A phenylalanine on a strand, beside a helix bearing an aspartate and a methionine, marks the site where a nanobody is modelled against a thioesterase domain-containing protein from Novosphingobium. All structures and binding outcomes here are computed predictions, not laboratory measurements.

The target: MDGVEVGLQAEEHLANDNLGIVHGGAMMTFADMALGCGVGHALRKGEPLGDPAHSRFVTAQLQVHFVSAAQVGEFILCRPEVVRATSSMVFMRGLIEAAGRTVASVDGIFKLLGTSKARA

The starting nanobody: QVQLAESGGGLVQAGGSLRLSCAASGRTFSIFEMGWFRQAPGKERDFVAGIRWGSGSTYYADSVKGRFTITRDNYKNTLYLQMDSLKPEDTAVYYCKGLIADLDTSVYEFVWGQGTLVTVSS

Co-folded model of the target and the binder:
Amino acid sequence: MDGVEVGLQAEEHLANDNLGIVHGGAMMTFADMALGCGVGHALRKGEPLGDPAHSRFVTAQLQVHFVSAAQVGEFILCRPEVVRATSSMVFMRGLIEAAGRTVASVDGIFKLLGTSKARA
Amino acid sequence: QVQLAESGGGLVQAGGSLRLSCAASGRTFSIFEMGWFRQAPGKERDFVAGIRWGSGSTYYADSVKGRFTITRDNYKNTLYLQMDSLKPEDTAVYYCKGLIADLDTSVYEFVWGQGTLVTVSS
């Protein structure tokens, strides 16, 4: 069971006007979702058949350092990593890459919420 | 609250085909990883098929490889399961499961659908 990869195809609606550069807000949204997917994967312990102990979580903190631009037409990739998981929080980090370049470094803190009661 | 809803189940003769759909409801959501599971009477819920995060590549339980095809319509946020060459052993309640993000609330939640019954008669 390898780590998780999260990708985004950089389409024109993600860019500022005709500059061909993906908007920073879109990159922040992607960062949040990429790290959130990593949390989800960790909570399932890599088992697609299992129910996780925590079925809900929220972003408590997100930090994005933009290093370079991502261009329309590029595939943007993040491999989220767990830094530490506690009983109530998951600390995440990752690099956002495009065409082998680092576009951003990201960190996030996610707060675990109670278990969903959808087992009826 | 964001919900998943399956449809397309029913009665079909062995060798036949069905297509299941799973649609998400609720405002401003994203679905990251989705898959299909099934539960036959008296048995545990088993994995059937999934779509991996990021790459969009698909993977299947051995018992359905070559007969079932999972696809996703990104515009409709709808997951499909095409089931061909159905056997009586495929009789089960089929569930979809996903990790859902509500962009309005920033809540991430694992959600199961309510299920759709597939009955394959001999």
């Amino acid at each position: 069971m390898d780590g998780v990869e999260v990708g985004l195809q950089a389409e024109e609606h993600l860019a500022n006007d005709n500059l061909g550069i993906v908007h920073g807000g879109a990159m922040m949204t992607f960062a949040d979702m990429a790290l959130g997917c990593g949390v989800g994967h960790a909570l399932r312990k890599g088992e697609p058949l299992g129910d996780p102990a925590h079925s809900r979580f929220v972003t408590a903190q997100l930090q994005v350092h933009f290093v370079s631009a991502a261009q329309v037409g590029e595939f943007i990739l993040c491999r989220p990593e767990v830094v530490r998981a506690t009983s109530s929080m998951v600390f995440m980090r990752g690099l956002i890459e495009a065409a082998g370049r680092t576009v951003a470094s990201v960190d996030g803190i996610f707060k675990l919420l109670g278990t969903s009661k959808a087992r009826a | 609250q964001v919900q998943l809803a399956e449809s397309g189940g029913g009665l079909v003769q062995a060798g036949g085909s069905l297509r299941l759909s799973c649609a998400a409801s609720g405002r401003t959501f994203s679905i990251f990883e989705m898959g299909w599971f099934r539960q036959a009477p008296g048995k545990e819920r088993d994995f059937v098929a999934g779509i991996r995060w990021g790459s969009g590549s698909t993977y299947y339980a051995d018992s359905v490889k070559g007969r079932f095809t999972i696809t996703r319509d990104n515009y409709k946020n709808t997951l499909y399961l095409q089931m061909d060459s159905l056997k009586p052993e495929d009789t089960a309640v089929y569930y979809c499961k996903g990790l859902i993000a509500d962009l309005d609330t920033s809540v991430y939640e694992f959600v199961w659908g309510q299920g759709t019954l597939v009955t394959v008669s001999s």

Numbering is sequential along each chain, not by an antibody scheme. Mutated residues are always the binder's, and those they touch are the target's. Each step changes the template, the best design so far.

The first step is F32->K + E33->Y, in CDR1. F32 rests on the target's M33 and C37, and E33 forms a salt bridge with R44. Is the prediction better, worse or a tie? Worse. No dependable pose emerges, perhaps because a charge arrives on a greasy patch just as the salt bridge goes.

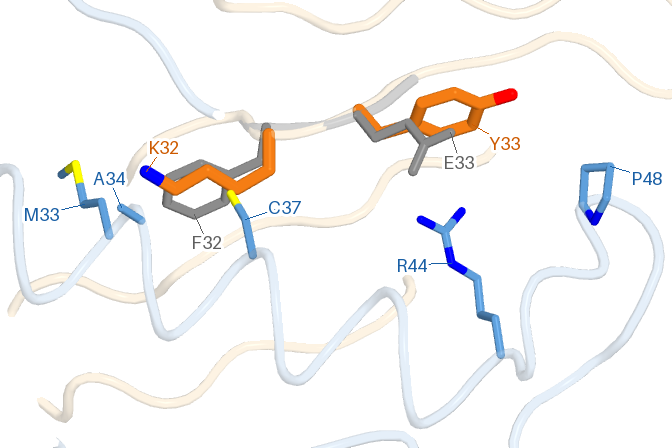
F32->K + E33->Y near target M33, C37 and R44, with old side chains gray, new ones orange and target residues blue. The close-ups each come from a single predicted structure, whose polar contacts are dashed; some don't hold up in repeat predictions, and the text doesn't count them.

V107->M + F110->H moves to CDR3. V107 lies against R56 and V58, while the binder's F110 covers G40, R44 and S55 and pairs backbones with S55. Would this be expected to mature affinity? No, predicted affinity erodes, and the placement becomes uncertain. Histidine may be too polar a cover for the helix, though methionine could also contribute.

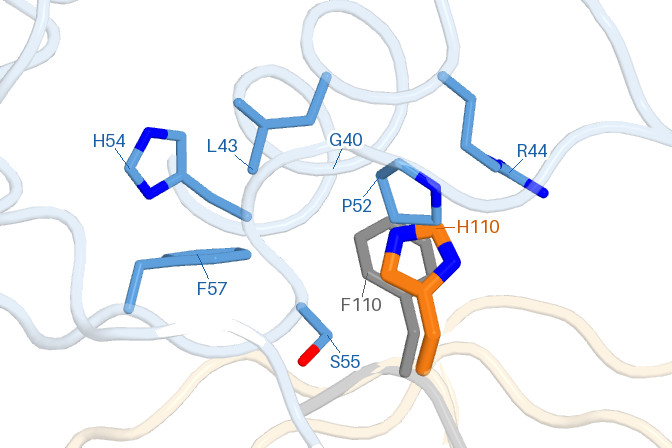
F110->H near target G40, R44 and S55.

In S106->L + Y108->V, also in CDR3, S106 only grazes F57, V58 and T59. Y108 hydrogen-bonds to the side chain and backbone of D32, rests on G36 and F57, and pairs backbones with F57. Is the change modelled as harmful or helpful? Harmful, with no reliable pose. Valine probably cannot reach from the target's strand to its helix as tyrosine does.

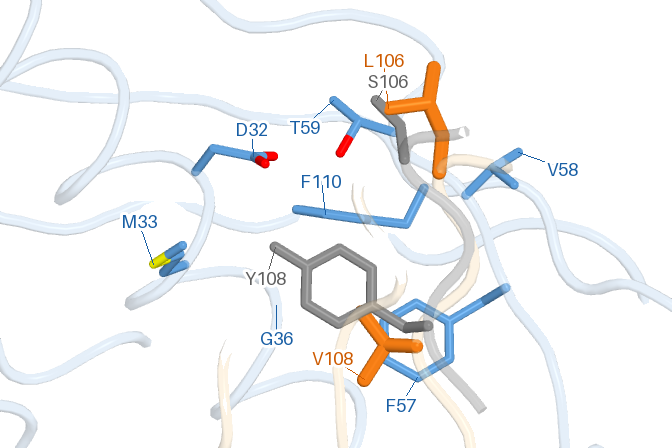
S106->L + Y108->V near target D32, G36, F57 and V58.

Next comes L99->F + S106->A. L99, in CDR3, touches F57, and S106 skims the same strand. Is predicted binding tighter or looser? Much tighter, and this becomes the template. F99 keeps F57 and adds C37 and G40, while A106 still only skims. The binder's Y108 gains M33, and its E109 a salt bridge with R56. The ring plausibly fills the room over G40, which has no side chain, although neither mutation is tested alone.

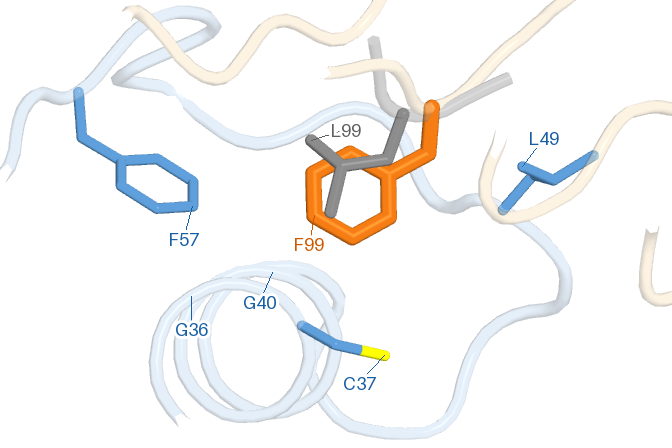
L99->F near target C37, G40 and F57.

G98->L + Y108->I alters a CDR3 glycine that brushes L49 and the tyrosine bonded to D32. How does it stack up against the template on predicted binding? Far behind, without a settled pose. Isoleucine cannot make the hydroxyl's hydrogen bonds, and leucine may crowd the base of the loop.

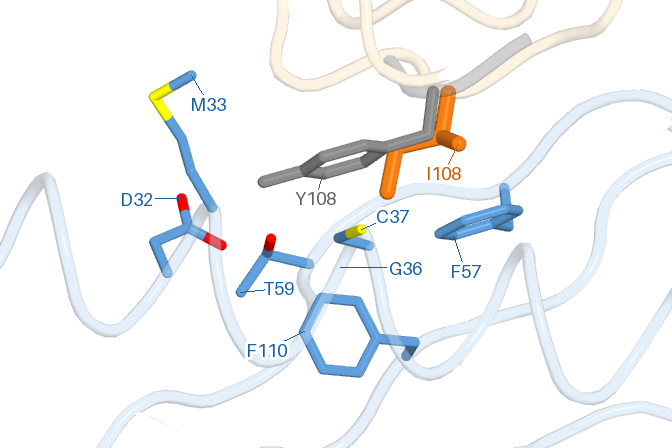
Y108->I near target D32, G36 and F57.

Consider E33->T + K97->Y. E33 pairs with R44, K97 in CDR3 hydrogen-bonds to the backbone of L49 and G50, and both lean on L49. Does the model call it better, worse or a tie? Far worse, and it cannot place the binder with confidence. Threonine lacks a charge for R44, and tyrosine likely cannot imitate lysine's flexible reach to backbone carbonyls.

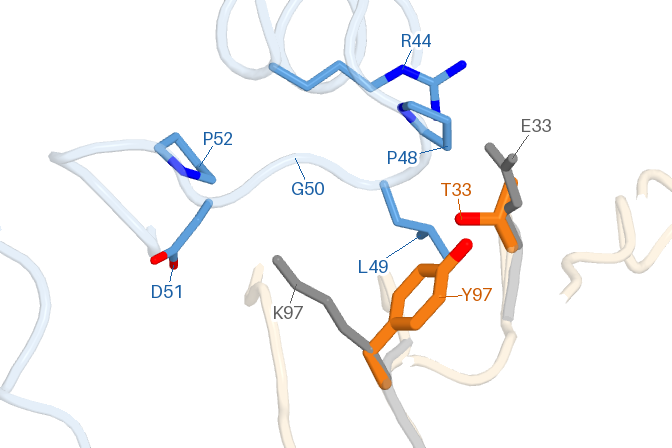
E33->T + K97->Y near target R44, L49 and G50.

With F99->N + Y108->F, the positions in play are the ring over C37, G40 and F57 and the tyrosine at D32. Does predicted affinity mature? No, it erodes sharply, leaving no trustworthy pose. Asparagine brings a polar group to a nonpolar patch, and phenylalanine lacks the hydroxyl. Either could be responsible.

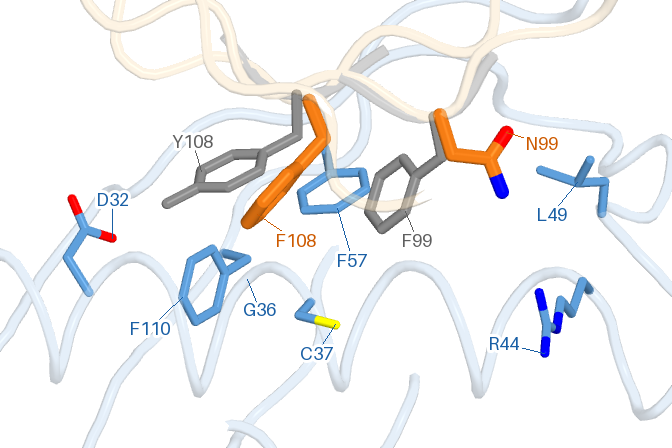
F99->N + Y108->F near target D32, C37 and F57.

M34->L + Y108->D pairs a CDR1 residue that scarcely meets L49 with the tyrosine spanning D32 and F57. Is it predicted to harm or help the complex? It harms it greatly, and the docking is unresolved. Aspartate gives up the ring and would probably repel the target's D32.

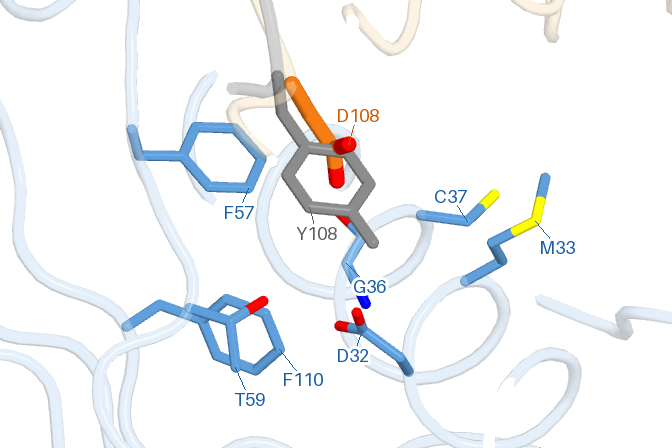
Y108->D near target D32, G36 and F57.

In Y59->F + F110->T, CDR2's Y59 rests on P48, and the binder's F110 now lies over G40, P52 and S55. Should we expect tighter or looser binding? Much looser, by prediction, with no firm pose. Threonine could still pair backbones, so the lost ring is a likely cause, though Y59's hydroxyl goes too.

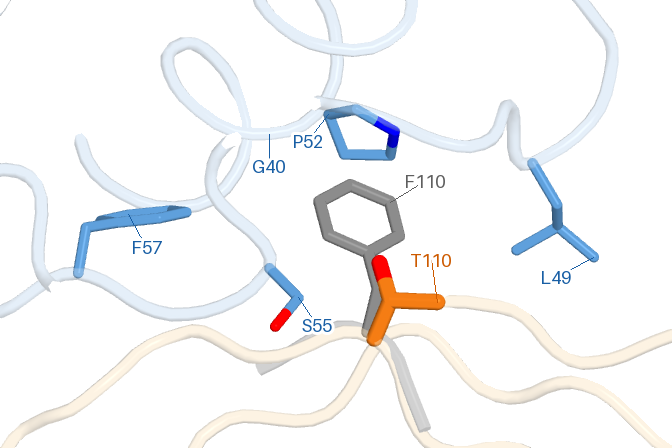
F110->T near target G40, P52 and S55.

E33->L + G35->Y changes R44's salt-bridge partner and a CDR1 glycine at the fringe of L49. Where does its predicted binding stand against the template? Far behind, and its placement is doubtful. Leucine cannot pair with arginine, and there may be no room for a ring at 35.

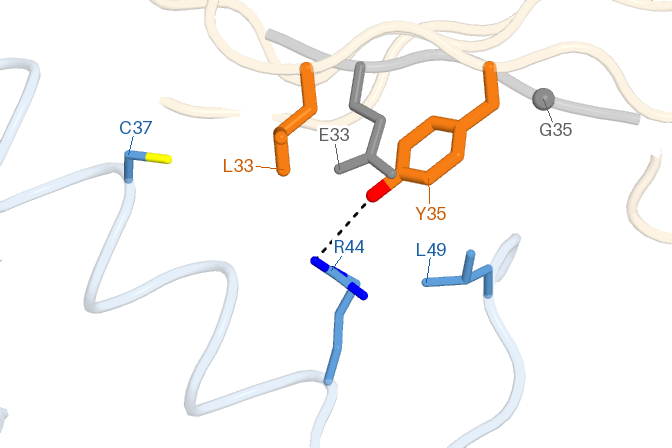
E33->L + G35->Y near target C37, R44 and L49.

Now take F99->W + A106->S, where F99 covers C37, G40 and F57 and A106 lightly touches the strand. Is the computed verdict better, worse or a tie? Far worse, with no convincing pose. The starting design accommodates serine at 106, so suspicion falls on tryptophan, which may be too large here.

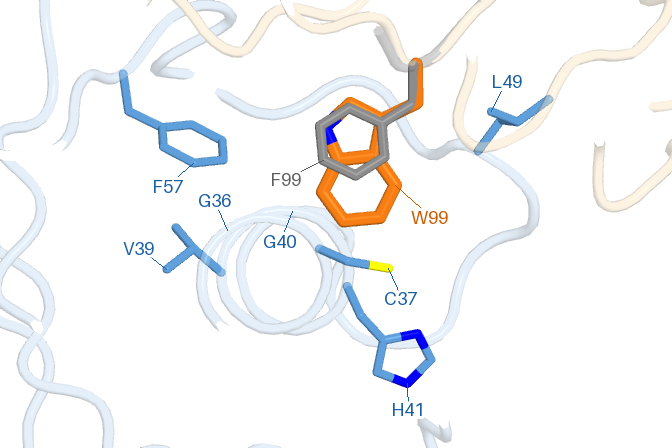
F99->W near target C37, G40 and F57.

S30->Y + Y108->S involves a CDR1 serine just reaching M33 and the tyrosine bonded to D32. Is this an affinity-maturing change in the model? No, predicted affinity falls steeply and the pose is unreliable. Serine keeps a hydroxyl but is probably too short to deliver it to D32.

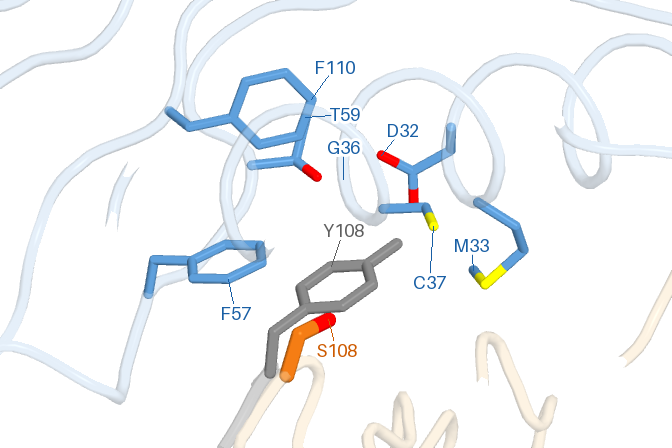
Y108->S near target D32, G36 and F57.

L103->F + A106->G changes two lightly engaged CDR3 residues, L103 beside M33 and A106 along F57, V58 and T59. Is the predicted effect harmful or helpful? Helpful, and the template takes both mutations. F103 settles on M33, while G106 remains marginal. The binder's V107 picks up L113, and its F110 picks up R44 and L49. Methionine's polarizable sulfur suits aromatic rings, which may explain the gain, but glycine could also ease the loop's shape.

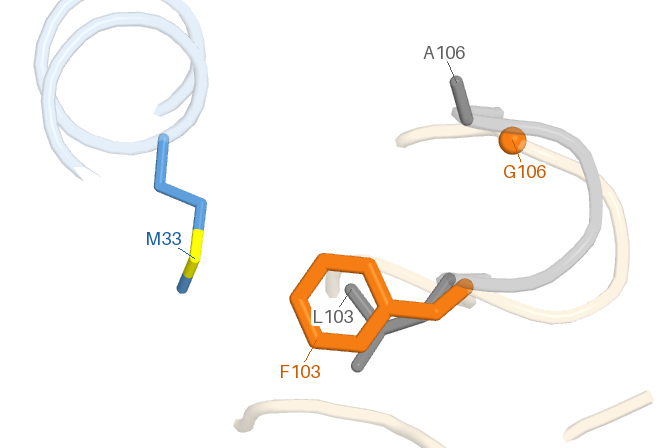
L103->F + A106->G with target M33.

G35->H + F103->V alters the glycine near L49 and the ring on M33. Does modelled binding get tighter or looser? Much looser, with no well-defined pose. Histidine, like tyrosine earlier, may overfill position 35, and valine may fall short of M33.

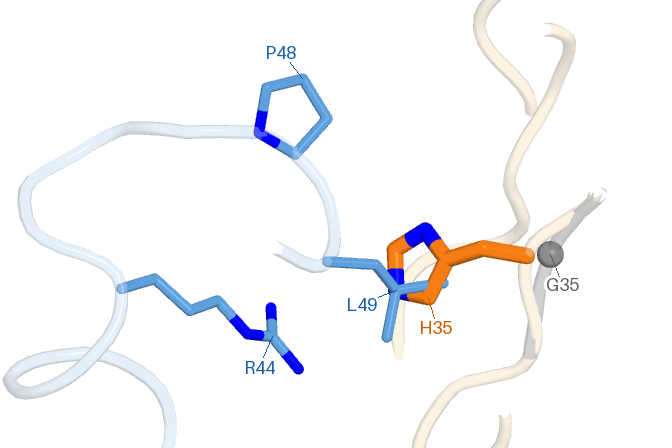
G35->H near target R44, P48 and L49.

E33->H + F99->V replaces the glutamate paired with R44 and the ring on C37, G40 and F57. How does it compare with the template in predicted binding? It trails far behind, and no secure pose is found. Histidine offers R44 no negative charge, and valine likely leaves a gap over the helix.

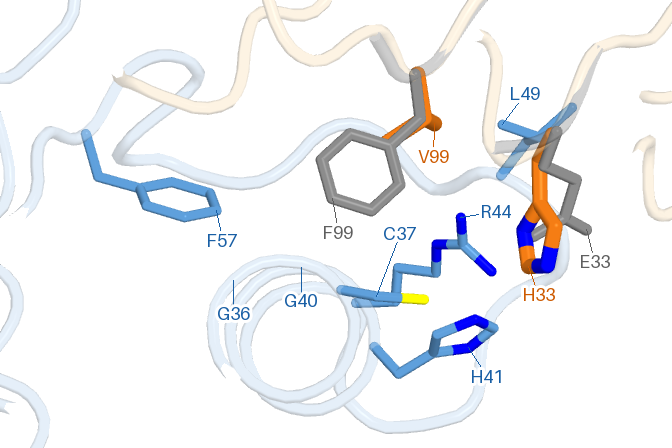
E33->H + F99->V near target C37, G40, R44 and F57.

In S30->F + A101->L, S30 has only a glancing contact with M33, and A101 in CDR3 has no lasting contact at all. Is the prediction better, worse or a tie? Better, so both mutations join the template. F30 and L101 each press on M33, and burying that methionine probably outweighs what is lost. The binder's Y108 lets go of M33, and its E109 trades the R56 salt bridge for a hydrogen bond to S116.

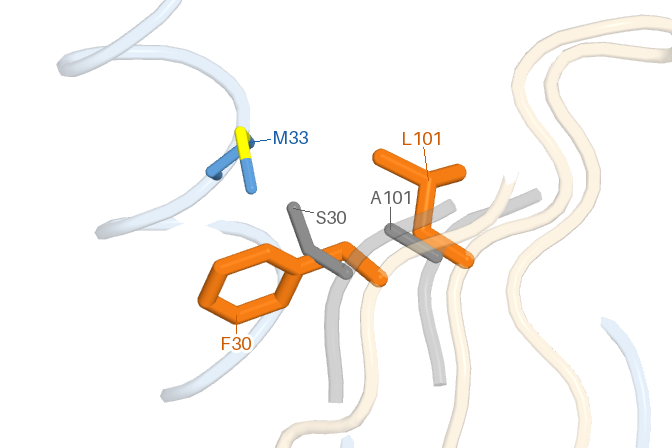
S30->F + A101->L with target M33.

E33->R + Y108->F changes the glutamate facing R44 and the tyrosine bonded to D32. Would it be predicted to mature affinity? No, computed affinity drops heavily, and the binder has no assured position. Arginine would likely repel R44 and phenylalanine has no hydroxyl for D32, but their effects cannot be separated.

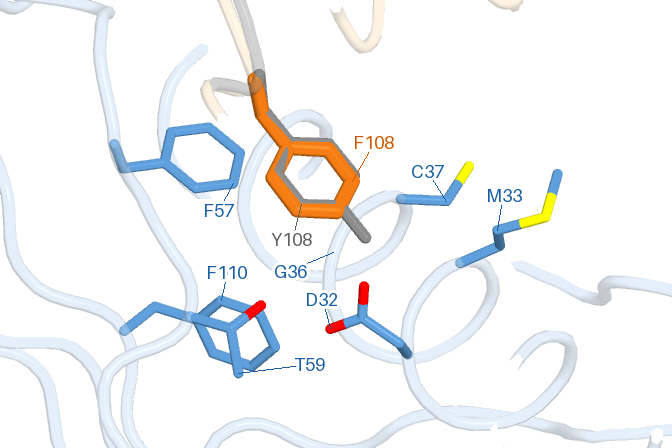
Y108->F near target D32, G36 and F57.

The best design carries S30->F + L99->F + A101->L + L103->F + S106->G. It is predicted to bind far better than the start, with a confidently modelled interface.

Its sequence: QVQLAESGGGLVQAGGSLRLSCAASGRTFFIFEMGWFRQAPGKERDFVAGIRWGSGSTYYADSVKGRFTITRDNYKNTLYLQMDSLKPEDTAVYYCKGFILDFDTGVYEFVWGQGTLVTVSS

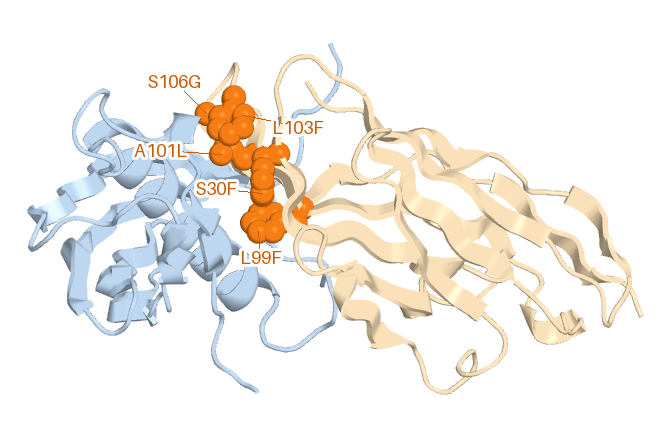
The final complex, with the target pale blue, the binder pale orange and side chains that differ from the start as orange spheres.

The predictions favor a binder whose CDR3 pairs backbones with the target's S55 and F57 and lays rings against the neighboring helix. That means tyrosine at binder position 108, with its hydroxyl reaching D32, and phenylalanine at 99 and 110 over G40. They also favor large nonpolar side chains at binder positions 30, 32, 101 and 103 around the target's M33. The binder's E33 supplies a negative charge for R44, and its K97 bonds to the backbone of L49 and G50, while framework F37 and F47 support L49 and P48.

The predictions argue against replacing the binder's Y108, F110 or E33, putting small, polar or oversized residues at 99, and adding bulk at 35. Because every step pairs mutations, these preferences are inferred from recurring patterns, not from isolated tests.